Scientist: On one strand of this target, a leucine sits between two glutamates, a greasy side chain in charged company. The protein is a UPF0033 domain-containing protein from Gluconobacter, possibly just one domain of it, and the binder is an antibody Fv.

The target sequence is: MTKNDINVLDVRHLICPMTTVHVRLRLDNMTSGEVINILVKGEEPRRNVASSIRSLGHEILETSGTSEAAEDYCFRVVKA

The starting design is: VH: QVQLVQSGAEVKKPGASVKVSCKASGYTLTNDLVNWVRQAPGQGLEWMGLIAAKYGILNYAQKLQGRVTMTTDTSTSTAYMELRSLRSDDTAVYYCARRKVMRYELYWGQGTLVTVSS VL: DIQMTQSPSSLSASVGDRVTITCKASQNIDIILGWYQQKPGKAPKRLIYSANKLESGVPSRFSGSGSGTEFTLTISNLQPEDFATYYCQQYDEIPYTFGQGTKLEIK

Here is the predicted structure of the unmutated complex.
Amino acid sequence: MTKNDINVLDVRHLICPMTTVHVRLRLDNMTSGEVINILVKGEEPRRNVASSIRSLGHEILETSGTSEAAEDYCFRVVKA
Amino acid sequence: QVQLVQSGAEVKKPGASVKVSCKASGYTLTNDLVNWVRQAPGQGLEWMGLIAAKYGILNYAQKLQGRVTMTTDTSTSTAYMELRSLRSDDTAVYYCARRKVMRYELYWGQGTLVTVSS
Amino acid sequence: DIQMTQSPSSLSASVGDRVTITCKASQNIDIILGWYQQKPGKAPKRLIYSANKLESGVPSRFSGSGSGTEFTLTISNLQPEDFATYYCQQYDEIPYTFGQGTKLEIK
């Protein structure tokens, strides 16, 4: 597996609760140890998605983004 | 029991490079998150960067971008931080701080003093 | 970058006292905040993660609270070994950043 083979879920076009529903469904279909980048837009989805991921037992390895420009955030998540 | 042992103190001239090692015993370095943190004399803590090679993570503090390289060697359970083009304001104690992904217990190395003087 | 502002920069207290150290983030970091203790010549030691969860082996006289942008570290029944410098750190968004530190001195 190379660094450039990145699994991505983009939910920036959704609003809660659909953002967390889609995130949970994708994570449920992954195997333990798999990594995914999850793209969200807005403060509310950022907080809700992060909380949902953690409550399900997965780990957010890092969050990157810029709140000044477009409120886009990328979570790099490892499936428990 | 996990122990992190860093390489010994170094004295460097401006323009040189330094490579600090951080060797783990008591576990294997396969799913580690390794942070590097430095502290200039009498100053606070400064995050330098993060590497988790298994997970494709490599992030450097912006002010160090271009001068720092962080790597790992899983066969020796050792993490490395190399800082190039040293300046006098790079004089600091350099710490590694490591944890396994999916675990929250954080381990620190003893620190490595790097002195940059003419 | 998320700026972390600690207050006070230093304080003096006596054994047995209750002290509070405050940390303010320049943006919402949820609960993704840690508190560290550092004694002279030693590596930092994390006391608290996720704003209010104690590390294993840390005495219950240490407690953390807060969410969003404002956080506190409280030390009750201050002991001689608690005189040190304390730092908060956000690890919600890279680059991770520390507060400037609070030096707790014996009165």

How do they meet?

Colleague: All structures and outcomes here come from computation, not measurement. Numbering is sequential along each chain. The heavy chain covers that leucine, target Leu61, and engages the nearby Glu59 and Glu62. The light chain pairs with the backbone of target Thr63 and reaches the target's helical Arg46 and Arg54.

Scientist: With the start as the current lead, what does light D30G + I32F do?

Colleague: It ranks far worse. In CDR-L1, Ile32 rests against target Arg54, while Asp30 only grazes it. A bulky ring and a more flexible loop may unsettle that contact, but the variant has no reliable placement to confirm this.

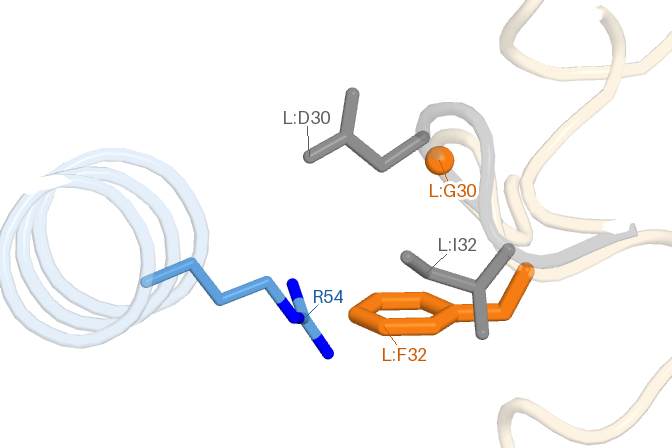
Light D30G + I32F is overlaid on the earlier pose beside target Arg54, with old side chains gray, new ones orange and target residues blue. These views use one predicted model apiece and draw its polar contacts as dashes; the text counts only contacts that most of the models share.

Scientist: And heavy Y55I + light I32T?

Colleague: Predicted affinity decreases. Heavy Tyr55, in CDR-H2, covers target Val35, Leu61 and Val78 and makes a backbone hydrogen bond to Arg76. Both swaps remove nonpolar surface, which may thin the packing there and at target Arg54, though the new contacts are uncertain.

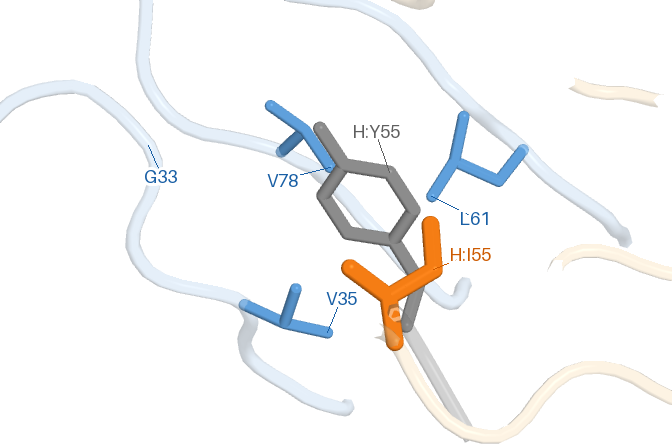
Heavy Y55I is shown with target Gly33, Val35, Leu61 and Val78.

Scientist: What about heavy I57Y + light N28L?

Colleague: That scores far below the current lead. Heavy Ile57 nestles against target Leu61, Glu62 and Arg76, whereas light Asn28 merely skirts the target helix. Tyrosine might crowd the isoleucine's space, but no dependable pose emerges.

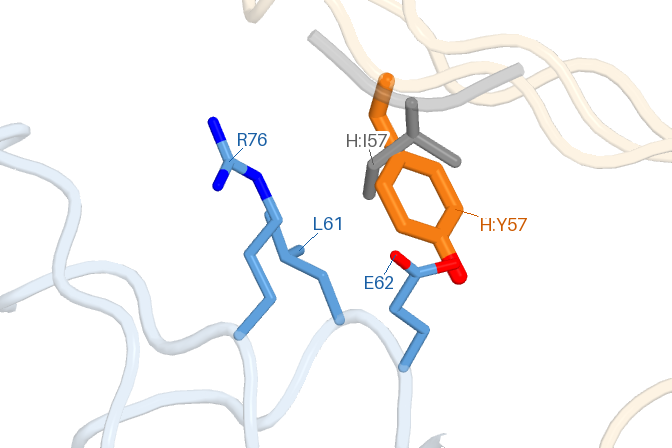
Heavy I57Y is overlaid on the earlier pose near target Leu61, Glu62 and Arg76.

Scientist: How does light I32G + Y96R fare?

Colleague: It ranks worse. Glycine removes the side chain that meets target Arg54, and arginine puts a charge where light Tyr96 brushes target Leu61 and Glu62. With the pose unresolved, either could be responsible.

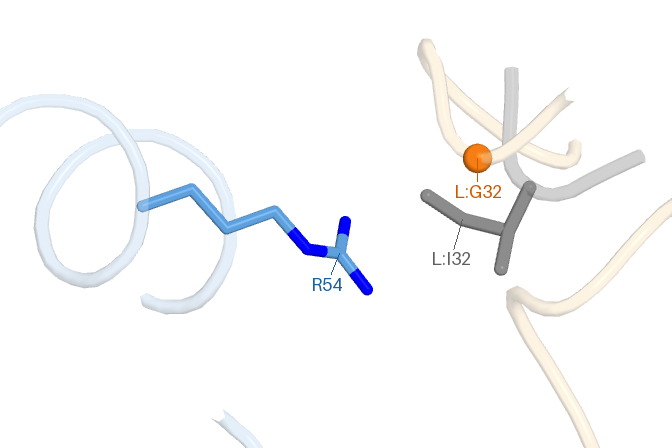
Light I32G appears beside target Arg54.

Scientist: What happens with heavy M102F + light E93T?

Colleague: The modelled interface deteriorates. Heavy Met102, in CDR-H3, lies against target Glu59 and Ala80, and light Glu93 forms a salt bridge with target Arg46. Phenylalanine is less pliable and threonine is uncharged, but where either ends up is unclear.

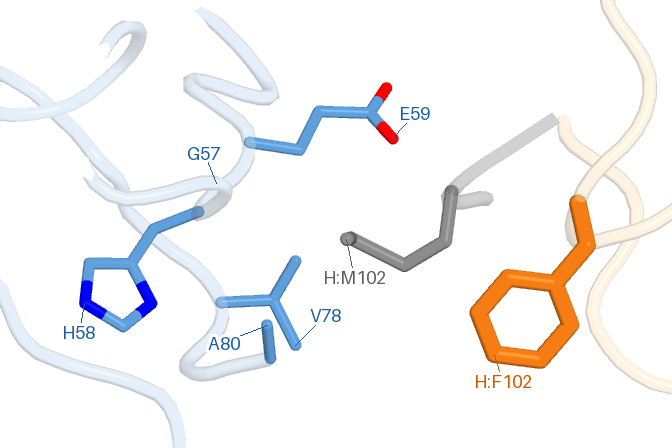
Heavy M102F is overlaid on the earlier pose near target Glu59, Val78 and Ala80.

Scientist: And light Q27I + D92E?

Colleague: It ranks about level, so the current lead stays. Light Glu92 keeps aspartate's salt bridge to target Arg46 and backbone hydrogen bond to Thr63, and its longer chain also reaches Arg54. Light Ile27 now grazes target Arg46, and light Tyr96 gains a hydrogen bond to target Leu61's backbone. Extra contacts need not raise predicted affinity.

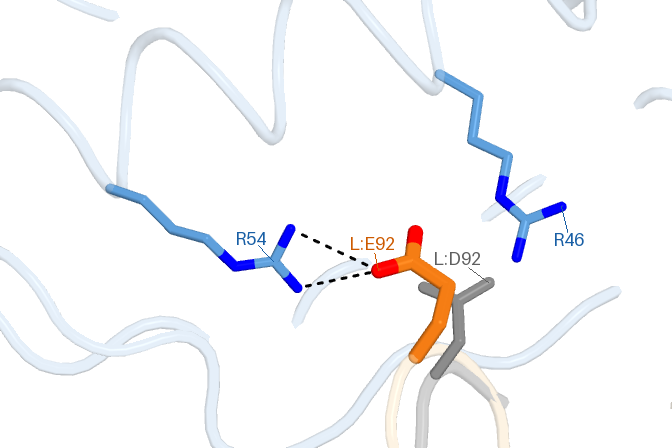
Light D92E is drawn with target Arg46 and Arg54.

Scientist: What comes of heavy L33I + light E93K?

Colleague: Predicted affinity decreases. Lysine replaces the negative partner of target Arg46 with a potentially repulsive charge. Heavy Leu33 has only faint contact with target Glu59 and Leu61, but without a trustworthy pose its swap cannot be cleared.

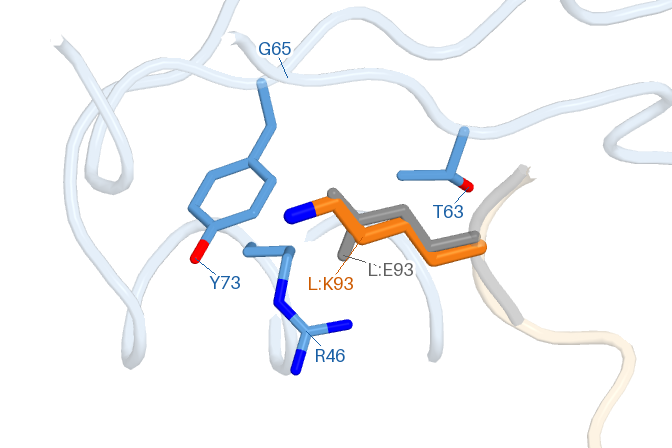
Light E93K is shown among target Arg46, Thr63, Gly65 and Tyr73.

Scientist: How about heavy V101H + light I94L?

Colleague: That variant ranks far worse. Heavy Val101 sits on target Leu61 and Val78, a nonpolar patch that may not suit a larger, polar histidine. Light Ile94 touches target Ser64 and bonds backbone to backbone with Thr63, a geometry leucine may support less well. The variant's own arrangement is uncertain.

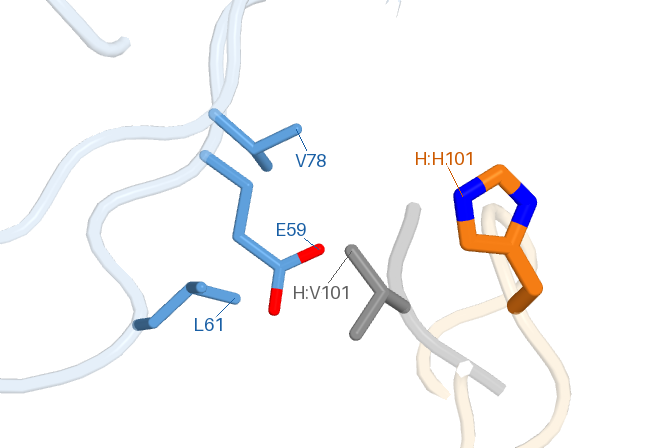
Heavy V101H is overlaid on the earlier pose by target Glu59, Leu61 and Val78.

Scientist: What does light E93L + I94V do?

Colleague: It ranks far better and becomes the current lead. In CDR-L3, Leu93 gives up the salt bridge to target Arg46 and settles against Thr63, Ser64 and Tyr73. Light Val94 loses the packing on target Ser64 but keeps the backbone bond to Thr63. Burying leucine plausibly outweighs a charge pair that competes with water, although the swaps share the credit.

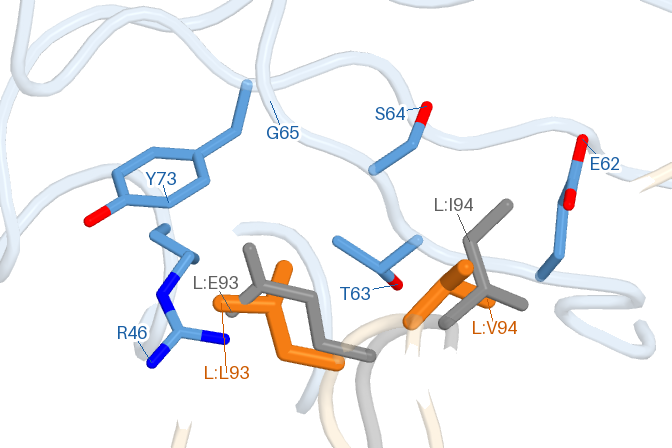
Light E93L + I94V appears with target Arg46, Thr63, Ser64 and Tyr73.

Scientist: With those carried forward, what about heavy I57L + M102G?

Colleague: Predicted affinity is essentially unchanged, and neither swap is kept. Heavy Leu57 meets the same target residues as isoleucine. Heavy Gly102 loses methionine's packing but retains the backbone hydrogen bond to target Glu59. New packing, heavy Tyr55 on target Val78 and light Asn28 on target Arg47, may compensate.

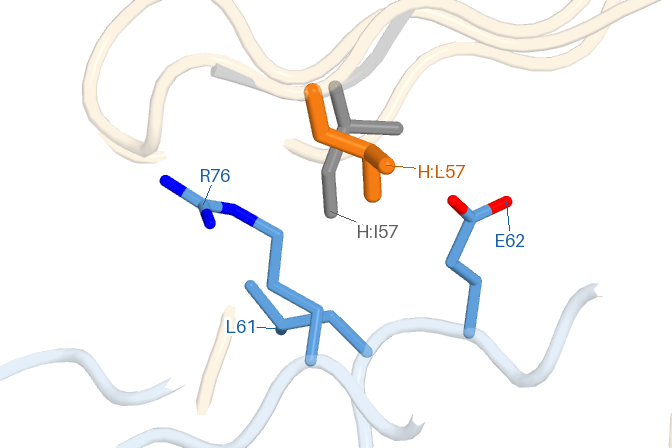
Heavy I57L is drawn beside target Leu61, Glu62 and Arg76.

Scientist: And heavy L33F + Y55L?

Colleague: The modelled interface deteriorates sharply. The antibody docks differently: heavy position 55 leaves target Val35, Leu61 and Arg76 for Ile6 and Asn37, while heavy position 33, formerly peripheral, presses on target Glu62 and Arg76. Losing one ring and adding another may undo the original fit.

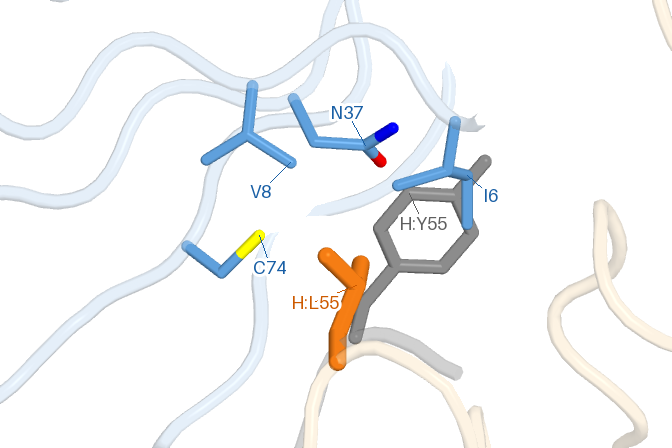
Heavy Y55L is shown near target Ile6, Val8, Asn37 and Cys74, with the old binder overlaid on the new pose.

Scientist: Where does light I29Q + L93P land?

Colleague: Far below the current lead. Proline constrains the backbone and removes the leucine that covers target Thr63, Ser64 and Tyr73. Light Ile29 hardly reaches target Arg47, so its swap might act through the shape of CDR-L1. No convincing pose is available to check either idea.

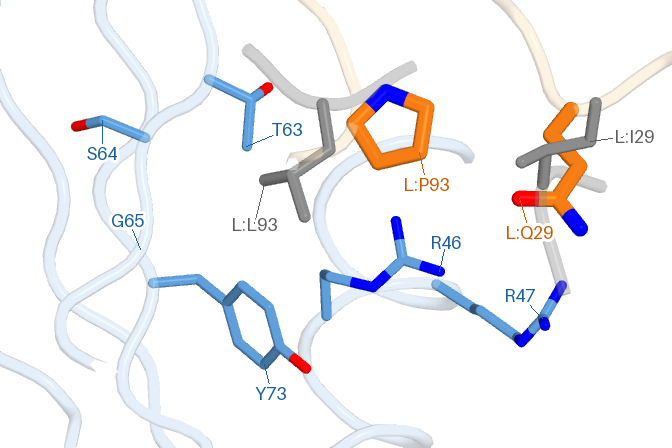
Light I29Q + L93P appears with target Arg46, Arg47, Thr63, Ser64 and Tyr73.

Scientist: What about heavy V101I + R103W?

Colleague: It ranks worse. Heavy Ile101 keeps target Leu61 but loses Val78 despite being larger, hinting that shape matters here. Heavy Arg103's glancing contact with target Glu59 also disappears, and tryptophan finds no consistent partner.

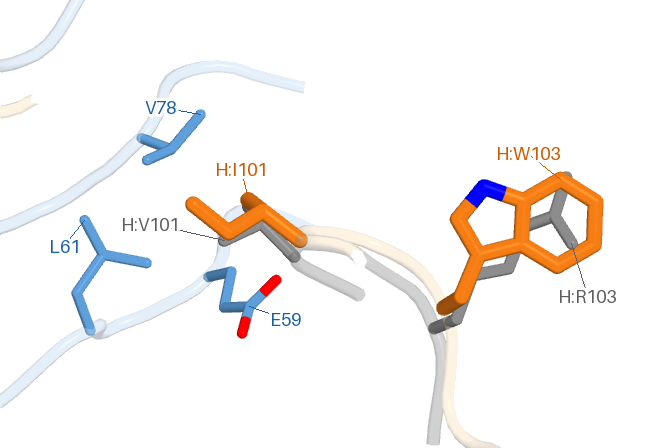
Heavy V101I + R103W is drawn with target Glu59, Leu61 and Val78.

Scientist: And heavy K100R + light I32Q?

Colleague: Predicted affinity increases, and both swaps join the current lead. Light Gln32 lies against target Arg54 as isoleucine does, and heavy position 100, in CDR-H3, has no lasting target contact either way. A polar amide may be a better neighbour for arginine, but the contacts do not explain the gain.

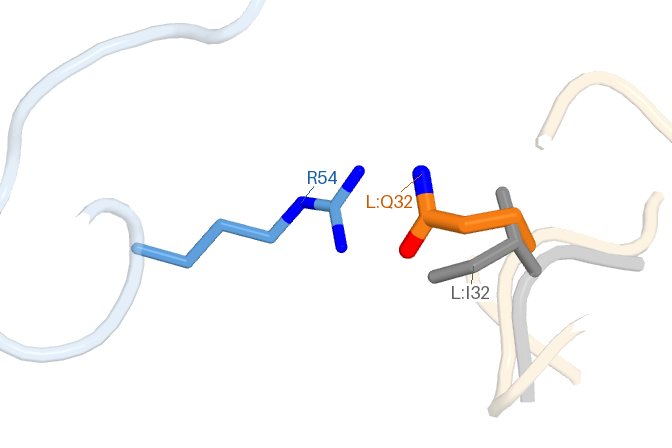
Light I32Q is shown beside target Arg54.

Scientist: How does heavy V101I + light V94H compare?

Colleague: It scores far below the current lead. Heavy Ile101 again loses target Val78. Light His94 preserves the backbone bond to target Thr63 and adds packing and a hydrogen bond with Glu62. Accommodating histidine may carry a cost, but the size of the drop is not evident from these contacts.

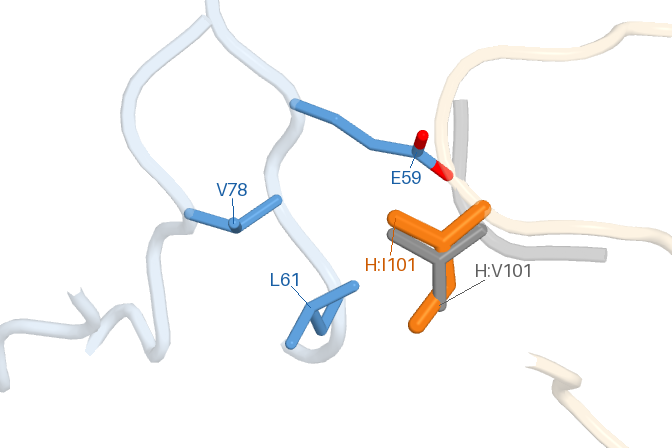
Heavy V101I appears near target Glu59, Leu61 and Val78.

Scientist: What follows from light D92P + Y96L?

Colleague: Predicted affinity decreases steeply. Light Pro92 loses the salt bridge to target Arg46, and light Leu96 loses tyrosine's slight contact with target Leu61 and Glu62. The pose shifts, costing heavy Tyr55 its bond to target Arg76 and light Leu93 its packing on target Ser64. Disturbing CDR-L3 seems to affect both chains.

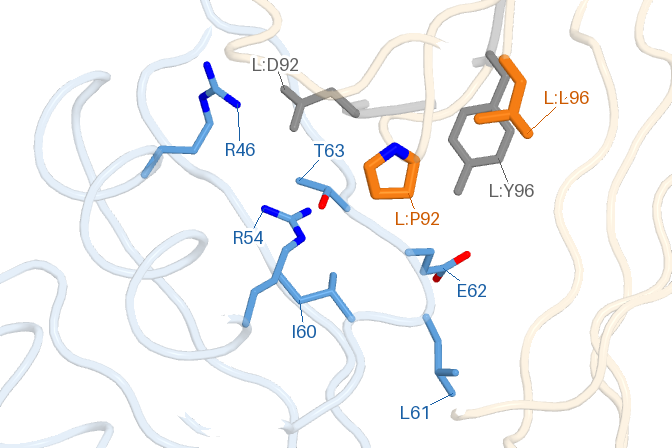
Light D92P + Y96L is drawn with target Arg46, Arg54 and Ile60 through Thr63.

Scientist: And heavy G56F + light L93G?

Colleague: That ranks far worse. Heavy position 56 goes from grazing target Arg76 to making a backbone hydrogen bond with it and touching Met1, Thr2, Lys3 and Ile6. Light Asp92 also gains a salt bridge to target Arg54. But light Gly93 gives up leucine's packing on target Thr63, Ser64 and Tyr73, a loss the additions apparently cannot repay.

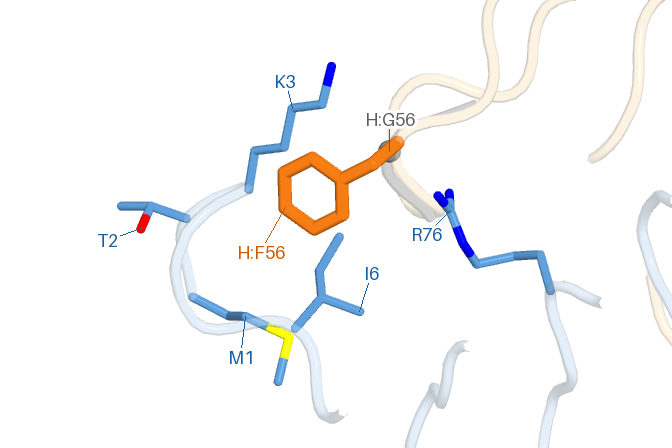
Heavy G56F is shown with target Met1, Thr2, Lys3, Ile6 and Arg76.

Scientist: What does light Q32I + L93E do?

Colleague: The modelled interface deteriorates. Both swaps restore starting residues. Light Ile32 still meets target Arg54, while light Glu93 trades the packing around target Tyr73 for the old salt bridge to Arg46. That fits a preference for leucine, though it does not isolate it.

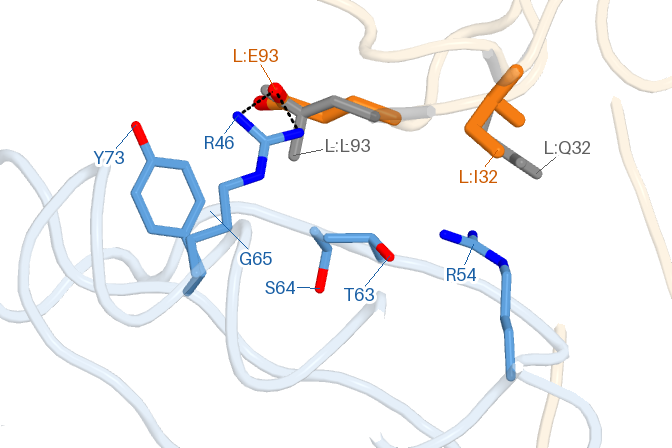
Light Q32I + L93E appears with target Arg46, Arg54, Thr63, Ser64 and Tyr73.

Scientist: Which design comes out best overall?

Colleague: The one carrying heavy K100R and light I32Q + E93L + I94V. It ranks far better than the start, with moderate confidence in its predicted interface.

Its sequence is: VH: QVQLVQSGAEVKKPGASVKVSCKASGYTLTNDLVNWVRQAPGQGLEWMGLIAAKYGILNYAQKLQGRVTMTTDTSTSTAYMELRSLRSDDTAVYYCARRRVMRYELYWGQGTLVTVSS VL: DIQMTQSPSSLSASVGDRVTITCKASQNIDIQLGWYQQKPGKAPKRLIYSANKLESGVPSRFSGSGSGTEFTLTISNLQPEDFATYYCQQYDLVPYTFGQGTKLEIK

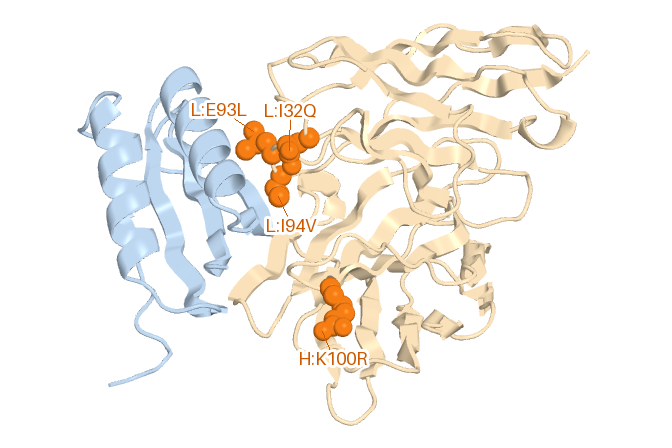
The whole final complex shows the target in pale blue, the binder in pale orange and side chains that differ from the start as orange spheres.

Scientist: So what does this target want from a binder?

Colleague: The predictions favor nonpolar packing along its strands, supported by polar contacts. On the heavy chain, that means aromatic Tyr55, isoleucine or leucine at 57 and compact Val101 around target Leu61. Heavy Asn59 hydrogen bonds to target Glu62, while heavy Arg99 and a backbone bond from heavy position 102 hold target Glu59.

On the light chain, they favor leucine at 93 against target Thr63, Ser64 and Tyr73, a small branched residue at 94 pairing with target Thr63, and an acid at 92 for target Arg46. Light Gln32 beside target Arg54 is favored together with heavy Arg100.

Because the swaps come in pairs, each single preference is an inference. Still, the predictions argue against proline at light 92 or 93, glycine or charge at light 93, larger residues at heavy 101, and removing the ring at heavy 55. They do not reward new contacts that come at the expense of the central packing.